A minibinder for a Planctomycetota anti-sigma factor antagonist

The target, an anti-sigma factor antagonist from Planctomycetota: MQIDVQHHGAIPVVRAFGDLTGGNNTLLVDEVVKLLDQGKTRLVLDLSHVAFIGSLGIGDLVRVVTQANSMGGKVILAALSPFVDGVLKTTKLDRFFDVSPSVDEAVGRIGK

The starting binder, a 65-residue design with three helices: SMSNAELLERAGFSSAEKNEVLRRFVERLDEDVEENGEPAEFSEEEGERISEILSDAILEVAAEQ

This is the structural model for those sequences.
């Protein structure tokens, strides 16, 4: 899995490329924690290039969200594939996550 | 049966309590994966098991007020 960070104005957009599974998912958590430590506590996760998520990937998403929330910030999950969206609904986590259909929509409302 | 969203609404959780639910959820999920492994595929059964872990975390926080 690879991680890329883009900025849309002051808002970091963290883009993940590959599957969110296995013990190698620490790259996403580590990259987001760096941003949070820099004070960038409101951010968007672009999941448009993520076709699969497993239990450890779910755990990493929860860690990212809880850490941002604890700092008074916010994470929006954007552009979920149909599979990833289905996983969040099946697990009932969809009510705990702020989900957006697109990165542009997420960036537009993350500042509110 | 009552969904996790319905449980959250009825329990009246604050933002801090919702975040605590998520922290307990991830602890329980990690323990489950350590004991049982991460499946190579994501089945409906795996989704239901994870939903039950989430429900347990919700009930724990609700019981503590």
């Amino acid at each position: 899995m690879q991680i890329d960070v883009q900025h849309h104005g002051a808002i970091p957009v963290v883009r993940a490329f590959g599957d969110l599974t296995g013990g190698n998912n620490t790259l996403l958590v580590d990259e987001v924690v760096k941003l949070l430590d820099q004070g960038k506590t409101r951010l968007v996760l672009d999941l448009s290039h993520v076709a699969f998520i497993g239990s450890l990937g779910i755990g990493d998403l929860v860690r990212v969200v809880t850490q941002a929330n604890s700092m008074g910030g916010k994470v929006i999950l954007a552009a979920l594939s149909p599979f990833v969206d289905g996983v969040l609904k099946t697990t009932k986590l969809d009510r705990f996550f702020d989900v957006s259909p697109s990165v542009d929509e997420a960036v537009g409302r993350i500042g509110k | 049966s009552m969904s996790n969203a319905e449980l959250l609404e009825r329990a009246g959780f604050s933002s801090a309590e919702k975040n605590e639910v998520l922290r307990r959820f991830v602890e329980r999920l990690d323990e489950d994966v350590e004991e049982n492994g991460e499946p190579a595929e994501f089945s409906e059964e795996e989704g239901e098991r994870i939903s039950e872990i989430l429900s347990d975390a919700i009930l724990e926080v609700a019981a503590e007020q």

The site is a largely hydrophobic, helical surface. The binder's second helix lies along target residues Ser55 to Ser70, its third meets Thr91 to Phe96, and the loop between them reaches toward Gly54. All structures and outcomes here are computed, and none is measured. Every edit is to the binder, and each candidate is compared with the current lead, initially the starting design.

We begin with p.Asn19Ser and p.Glu41Asp. Asn19, on the second helix, hydrogen-bonds to target Asn69, Ser70 and the Thr66 backbone, while loop residue Glu41 grazes target Phe52. This candidate is predicted to bind worse. Asp41 changes little, but Ser19 loses those bonds, probably because it is too short.

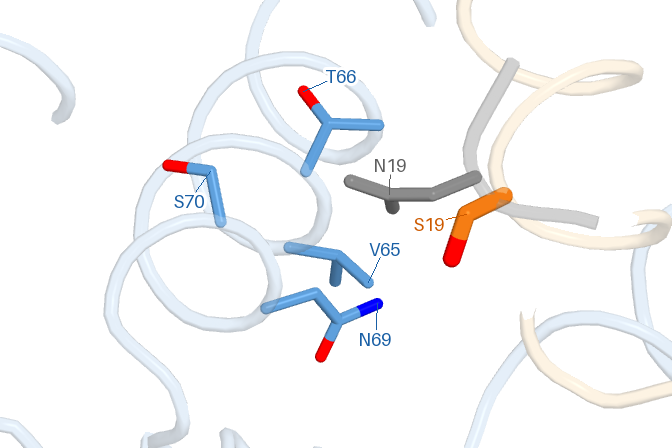
The p.Asn19Ser site near target Thr66, Asn69 and Ser70, with the old side chain gray, the new one orange and target residues blue. Here and below, any dashes link polar atoms that lie close in one sampled model; a bond that most other predictions lack is treated as absent in the text.

Next, p.Asn19Lys replaces the same amide, and p.Asn4Gln alters a first-helix contact with target Lys92. The candidate ranks far lower. Gln4 only brushes Lys92, and Lys19 touches Asn69 without hydrogen bonding. Length alone seems no substitute for an amide that both donates and accepts.

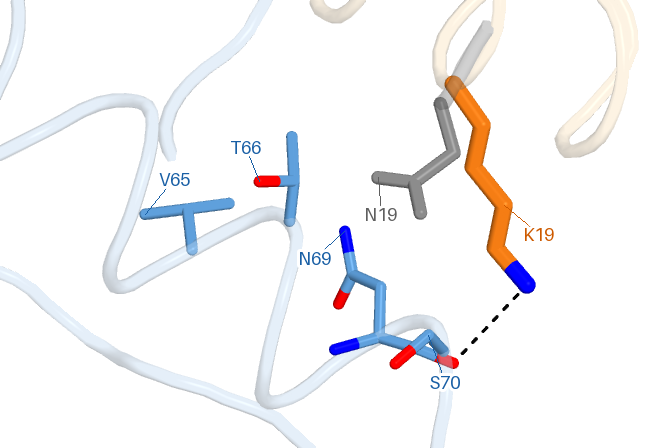
The p.Asn19Lys edit beside target Thr66, Asn69 and Ser70.

Now take p.Leu8Thr and p.Val26Gly. Leu8, on the first helix, rests against target Phe96, and Val26, on the second, covers target Gly59, Val62 and Arg63. The pair is predicted to be tolerated, with no real change. Both contacts fade, but binder Lys18 reaches Phe96 and binder Leu22 reaches target Phe97, which may compensate.

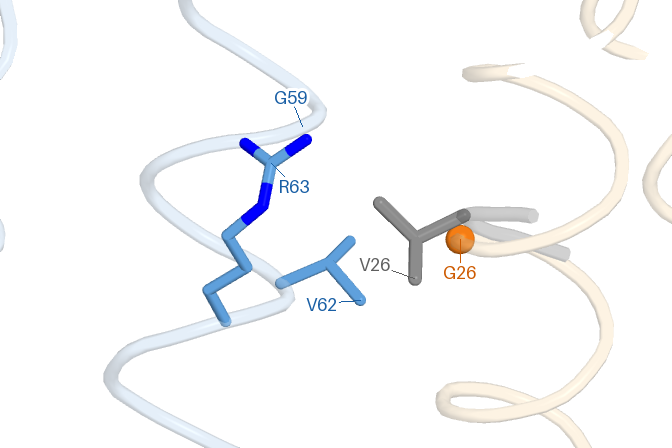
The p.Val26Gly edit opposite target Gly59, Val62 and Arg63.

With p.Phe25Tyr and p.Ala40Gln, we change a second-helix ring lying against target Ile58, Val62 and Leu93, and a loop residue skimming target Phe52. The modelled interaction gets much weaker. Tyr25 keeps the same neighbours, and Gln40 finds no lasting partner. A hydroxyl among nonpolar side chains is a plausible cost, though it is not tested alone.

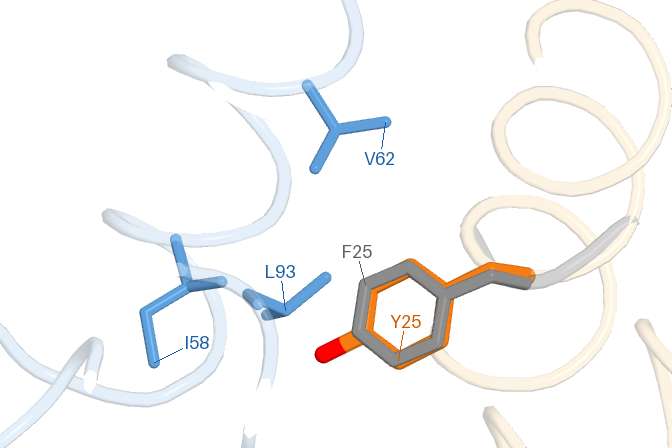
The p.Phe25Tyr edit among target Ile58, Val62 and Leu93.

The next candidate combines p.Leu8Ile, p.Leu22Met, p.Glu38Trp and p.Glu44Tyr. Leu8 touches target Phe96, and Leu22 lies against Val62, Thr66 and Phe96. Loop residue Glu38 hydrogen-bonds to target Thr21 and the backbone of Gly22, Ser55 and Leu56, while Glu44 grazes Thr90. This is a far poorer predicted binder, with no reliable placement on the target. Tryptophan cannot accept hydrogen bonds as a carboxylate does, but any of the edits could contribute.

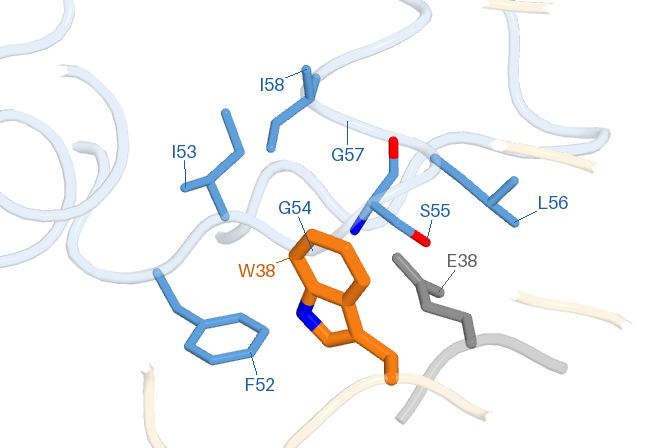
The p.Glu38Trp edit by target Gly54, Ser55 and Leu56.

Consider p.Arg23Ile, p.Val33Ile, p.Glu46Arg and p.Glu48Gln. On the second helix, Arg23 skims target Thr66 and Ser70, and Val33 meets Leu56. On the third, Glu46 hydrogen-bonds to target Ser55, and Glu48 brushes Thr90. The combination is predicted to bind better and becomes the current lead. Ile23 settles against Thr66, Ile33 spans Ser55 and Leu56, Arg46 keeps the hydrogen bond, and Gln48 stays peripheral. Binder Glu38 gains a further bond to Ser55 while losing the one to Gly22. Fuller nonpolar packing may explain the gain, although no edit is isolated.

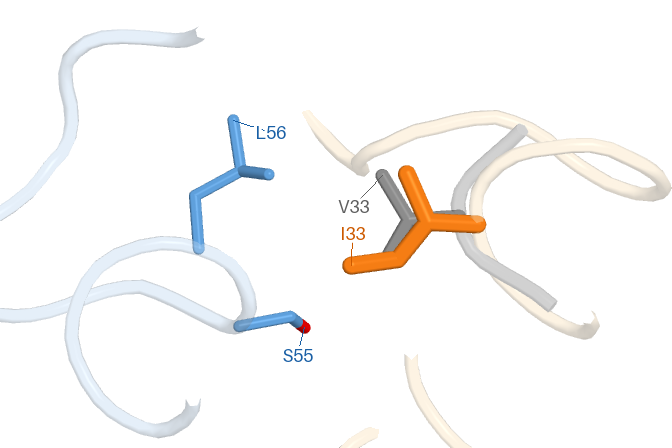
The p.Val33Ile edit next to target Ser55 and Leu56.

Onto that design go p.Leu8Met, p.Asn19Arg, p.Arg46Gln and p.Leu54Ile. Leu8 contacts target Phe96, Asn19 bonds around Asn69, Arg46 bonds to Ser55, and third-helix Leu54 touches Lys92, Leu93 and Phe96. The set is predicted to be severely damaging. Met8 and Gln46 preserve their contacts, but Ile54 lets go of Lys92, and Arg19 touches its neighbours without hydrogen bonding. Losing the asparagine's bonds is again a likely cost.

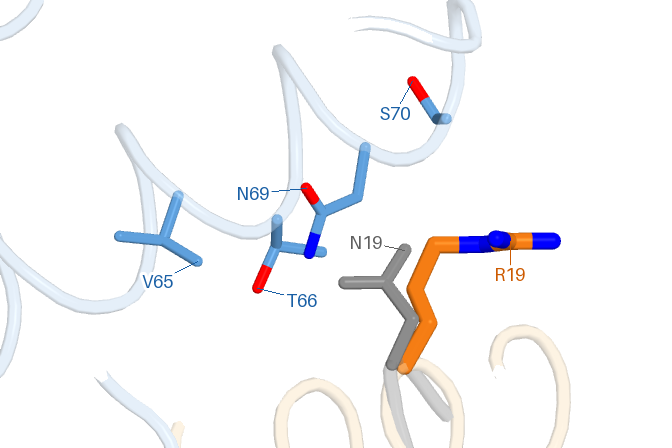
The p.Asn19Arg edit near target Thr66, Asn69 and Ser70.

In the loop, we try p.Glu38Asn and p.Phe42Leu. Glu38 bonds to target Ser55 and the Leu56 backbone, and Phe42 now lies against target Gly54, Ile58 and Val87. The candidate ranks lower. Asn38 merely touches Leu56, and Leu42 no longer reaches Ile58. The carboxylate probably suits the backbone amides near the start of that target helix, and the ring probably fills more of the adjacent hollow.

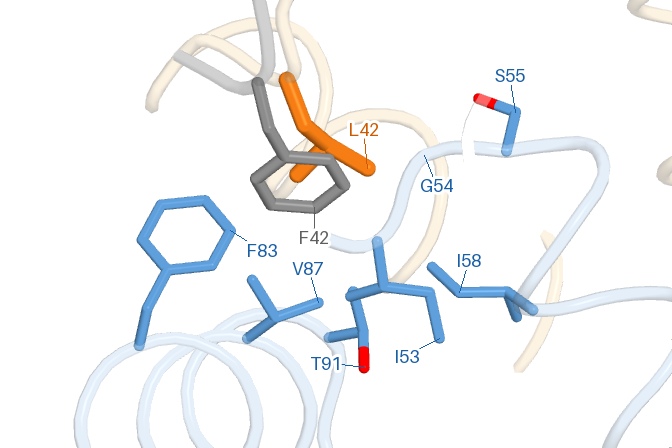
The p.Phe42Leu edit with target Gly54, Ile58 and Val87.

The edits p.Ile23Val and p.Ile50Val each remove a methyl group, from residues touching target Thr66 and Thr91 respectively. Predicted binding is essentially unchanged, so the isoleucines stay. Both valines keep their partners, suggesting that a smaller branched side chain suffices. Binder Asn19 loses its bond to target Ser70 without evident cost.

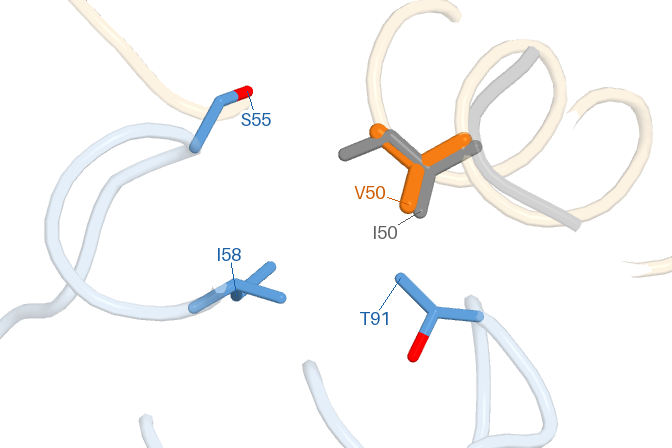
The p.Ile50Val edit near target Ser55, Ile58 and Thr91.

Then come p.Ala5Glu, p.Val26Gly, p.Ser51Leu and p.Glu52Arg. Ala5 touches target Arg95, Val26 covers the patch around Val62, Ser51 meets Thr91, and Glu52 has no regular partner. The ranking holds about level, and nothing is carried forward. Glu5 forms a salt bridge with Arg95, Leu51 adds Lys92, Arg52 stays free, and Gly26 gives up most of its contact. Gains may offset losses, or these positions may matter little.

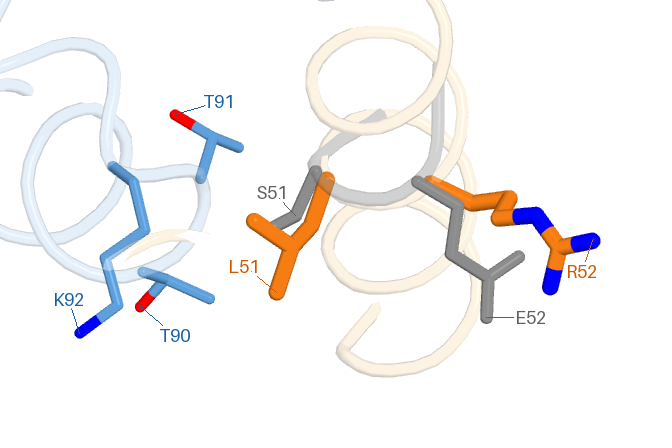
The p.Ser51Leu and p.Glu52Arg edits near target Thr90, Thr91 and Lys92.

Another candidate carries p.Leu22Tyr, p.Ile23Ala, p.Leu29Phe and p.Ser51Gln. Leu22 sits against target Val62, Thr66 and Phe96, Ile23 against Thr66, Leu29 against Ser55, and Ser51 against Thr91. It is predicted to bind far worse, and its position on the target is uncertain. Rings may not fit where the leucines sit, but there are no dependable contacts to confirm this.

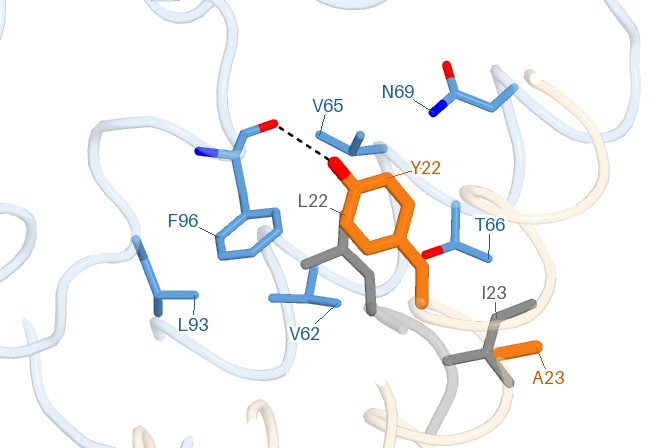
The p.Leu22Tyr and p.Ile23Ala edits facing target Val62, Thr66 and Phe96.

We turn to p.Pro39Ile, p.Glu41Asp, p.Gly47Ala and p.Ile58Val. In the loop, Pro39 grazes target Ser55 and Glu41 is unengaged. On the third helix, Gly47 skims target Thr90 and Thr91, and the binder's Ile58 touches Phe96. The modelled interaction weakens. The Ile39 backbone bonds to Ser55, Ala47 meets Thr90 and Asp41 stays free, but Val58 hardly reaches Phe96. Thinner cover on that ring, or a looser loop without proline, may outweigh the additions.

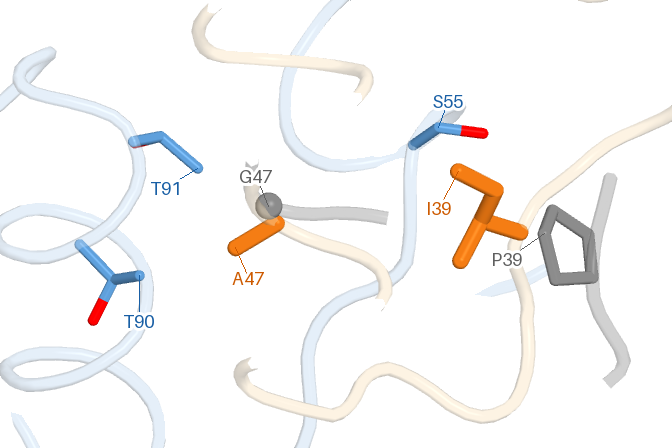
The p.Pro39Ile and p.Gly47Ala edits with target Ser55, Thr90 and Thr91.

Next are p.Ile23Val, p.Ala40Ser, p.Gly47Lys and p.Leu54Phe. Ile23 touches target Thr66, Ala40 has no steady partner, Gly47 lies near Thr90, and Leu54 meets Lys92, Leu93 and Phe96. The result is a poorer predicted binder. Val23 and Phe54 keep their partners, Ser40 finds none, and Lys47 reaches Thr90, while binder Glu38 loses its bond to the target Leu56 backbone. Extra bulk on the third helix may shift the fit.

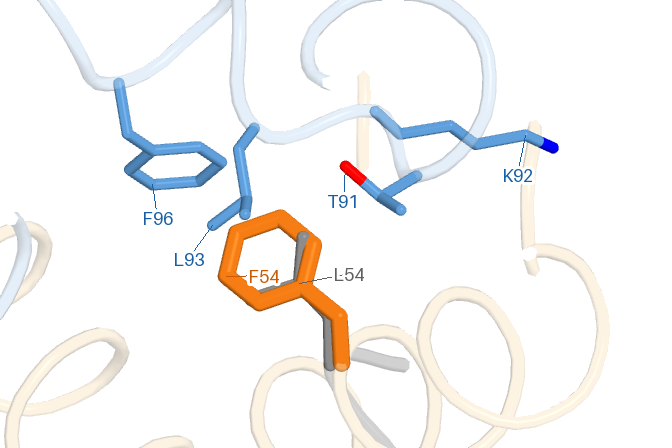
The p.Leu54Phe edit among target Lys92, Leu93 and Phe96.

Now we combine p.Asn4Asp, p.Leu22Ser, p.Val26Tyr and p.Arg46Met. Asn4 touches target Lys92, Leu22 and Val26 flank Val62, and Arg46 bonds to Ser55. This candidate ranks much lower and has no trustworthy docked structure. Serine would strip away nonpolar packing, and tyrosine might crowd the target helix. Every candidate replacing Leu22 so far has lost its placement, though always with other edits present.

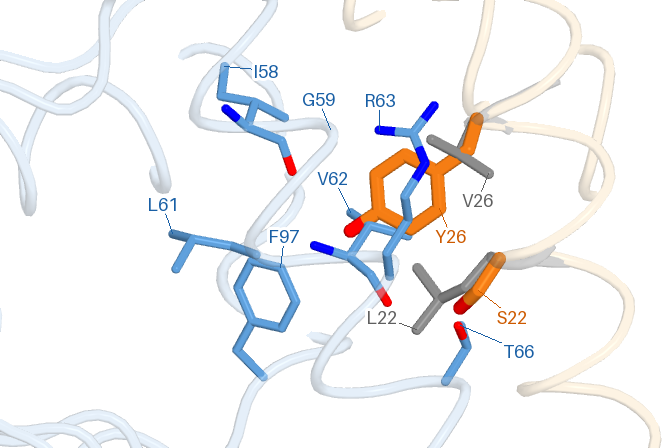
The p.Val26Tyr and p.Leu22Ser edits, overlaid on the earlier design's pose, near target Gly59, Val62 and Thr66.

With p.Ala5Glu and p.Ser51Glu, acids replace small residues touching target Arg95 and Thr91. These are predicted to be tolerated, without benefit, and are not kept. Glu5 touches Arg95 and Glu51 reaches Lys92, but neither forms a salt bridge. Nearby opposite charges apparently guarantee little.

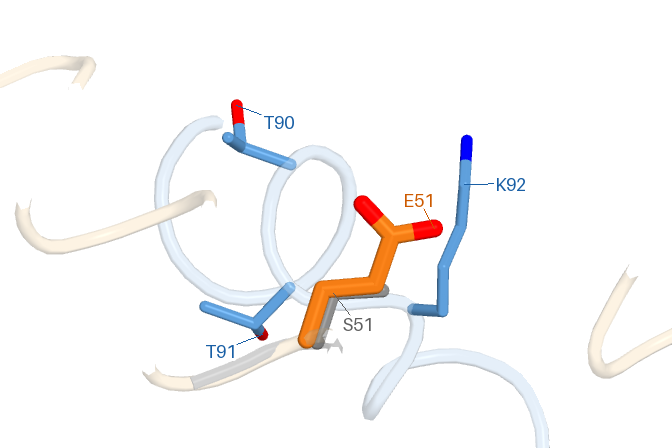
The p.Ser51Glu edit beside target Thr90, Thr91 and Lys92.

We also pair p.Ala5Glu, at the contact with target Arg95, with p.Ala62Leu, at a third-helix position clear of the target. The ranking scarcely moves, and the current lead stands. Leu62 makes no contact, while Glu5 does form the salt bridge. Competition from water may leave that pairing worth little.

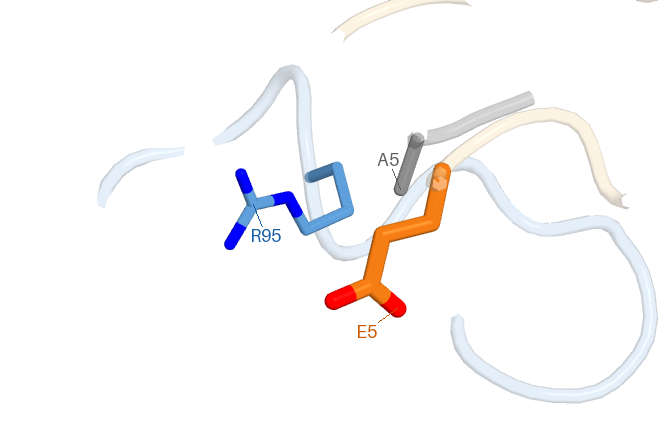
The p.Ala5Glu edit and target Arg95.

Consider p.Leu8Val and p.Gly12Glu. Leu8 rests on target Phe96, and Gly12, in the first loop, has no stable contact. The pair is predicted to be advantageous and is carried forward. Glu12 stays unengaged, but the backbones of binder Val8 and Ala11 now hydrogen-bond to target Arg95, and binder Phe13 meets Phe96. Binder Asn4 and Ala5 lose their contacts. This end of the binder seems to reseat itself, and either edit could be responsible.

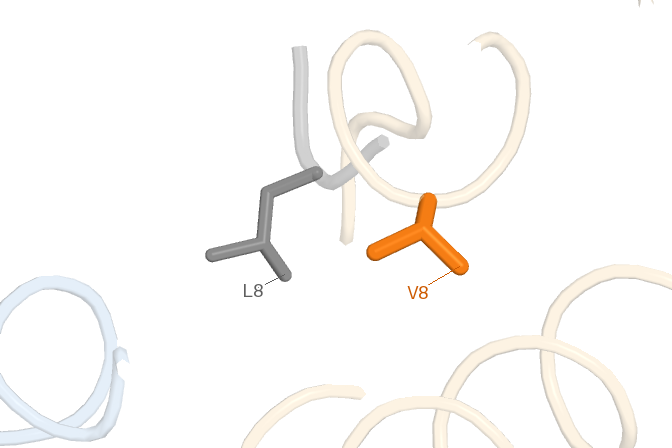
The p.Leu8Val edit, with the old binder overlaid on the new pose and no target residue close enough to draw.

Here are p.Phe42Thr and p.Arg46Gln. Phe42 lies against target Gly54, Ile58 and Val87, and Arg46 bonds to Ser55. The candidate is predicted to bind worse. Gln46 keeps its bond, while Thr42 trades the ring's contacts for a touch on target Phe83 and a bond to the Ile53 backbone. Binder Glu38 also loses a bond to Ser55. As with leucine, a smaller side chain at 42 probably leaves the hollow underfilled.

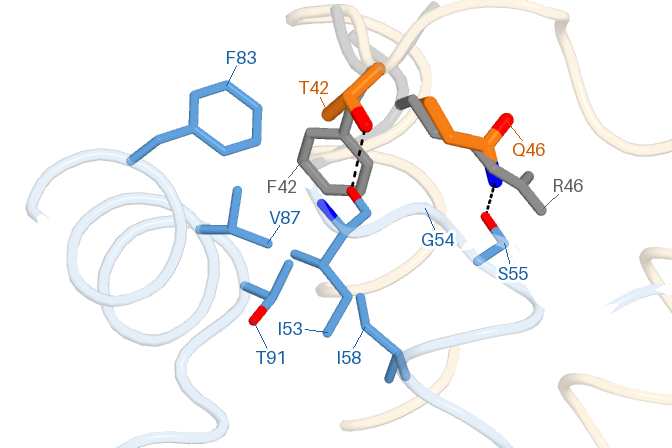
The p.Phe42Thr and p.Arg46Gln edits around target Ile53, Ser55, Phe83 and Val87.

The best design overall carries p.Leu8Val, p.Gly12Glu, p.Arg23Ile, p.Val33Ile, p.Glu46Arg and p.Glu48Gln. It ranks higher than the start and has a confidently modelled interface.

Its sequence is: SMSNAELVERAEFSSAEKNEVLIRFVERLDEDIEENGEPAEFSEERGQRISEILSDAILEVAAEQ

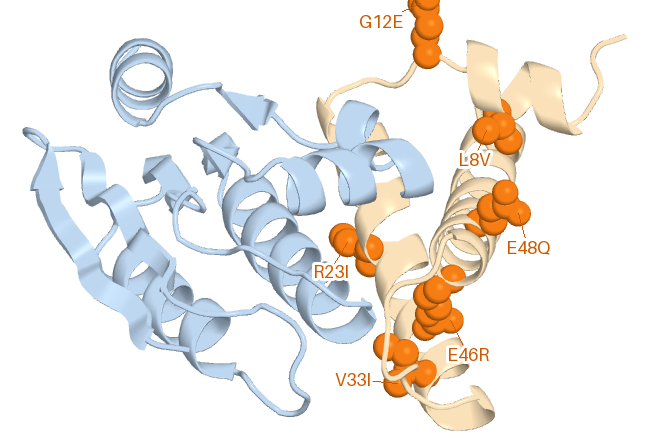
The final complex, with the target pale blue, the binder pale orange, and side chains that differ from the start as orange spheres.

So what does this target want? Bearing in mind that the edits come in groups, the predictions favor a nonpolar core of binder Leu22, Phe25, Leu29 and Leu54 against target Ile58, Val62, Leu93 and Phe96, with Phe42 beside target Val87. They favor branched nonpolar residues at binder positions 23, 33, 50 and 58, and a first loop placed to offer backbone bonds to target Arg95 and the Phe13 ring to Phe96.

They also favor polar anchors at either end: the binder's Asn19 amide near target Asn69, and its Glu38 carboxylate at target Ser55 and Leu56, supported by a hydrogen-bonding residue at 46. Binder positions 5 and 51 look permissive, and 26 accepts glycine. The changes to avoid are replacing those anchors, shrinking Phe42, adding bulk or polarity to the core, and perhaps enlarging Gly47.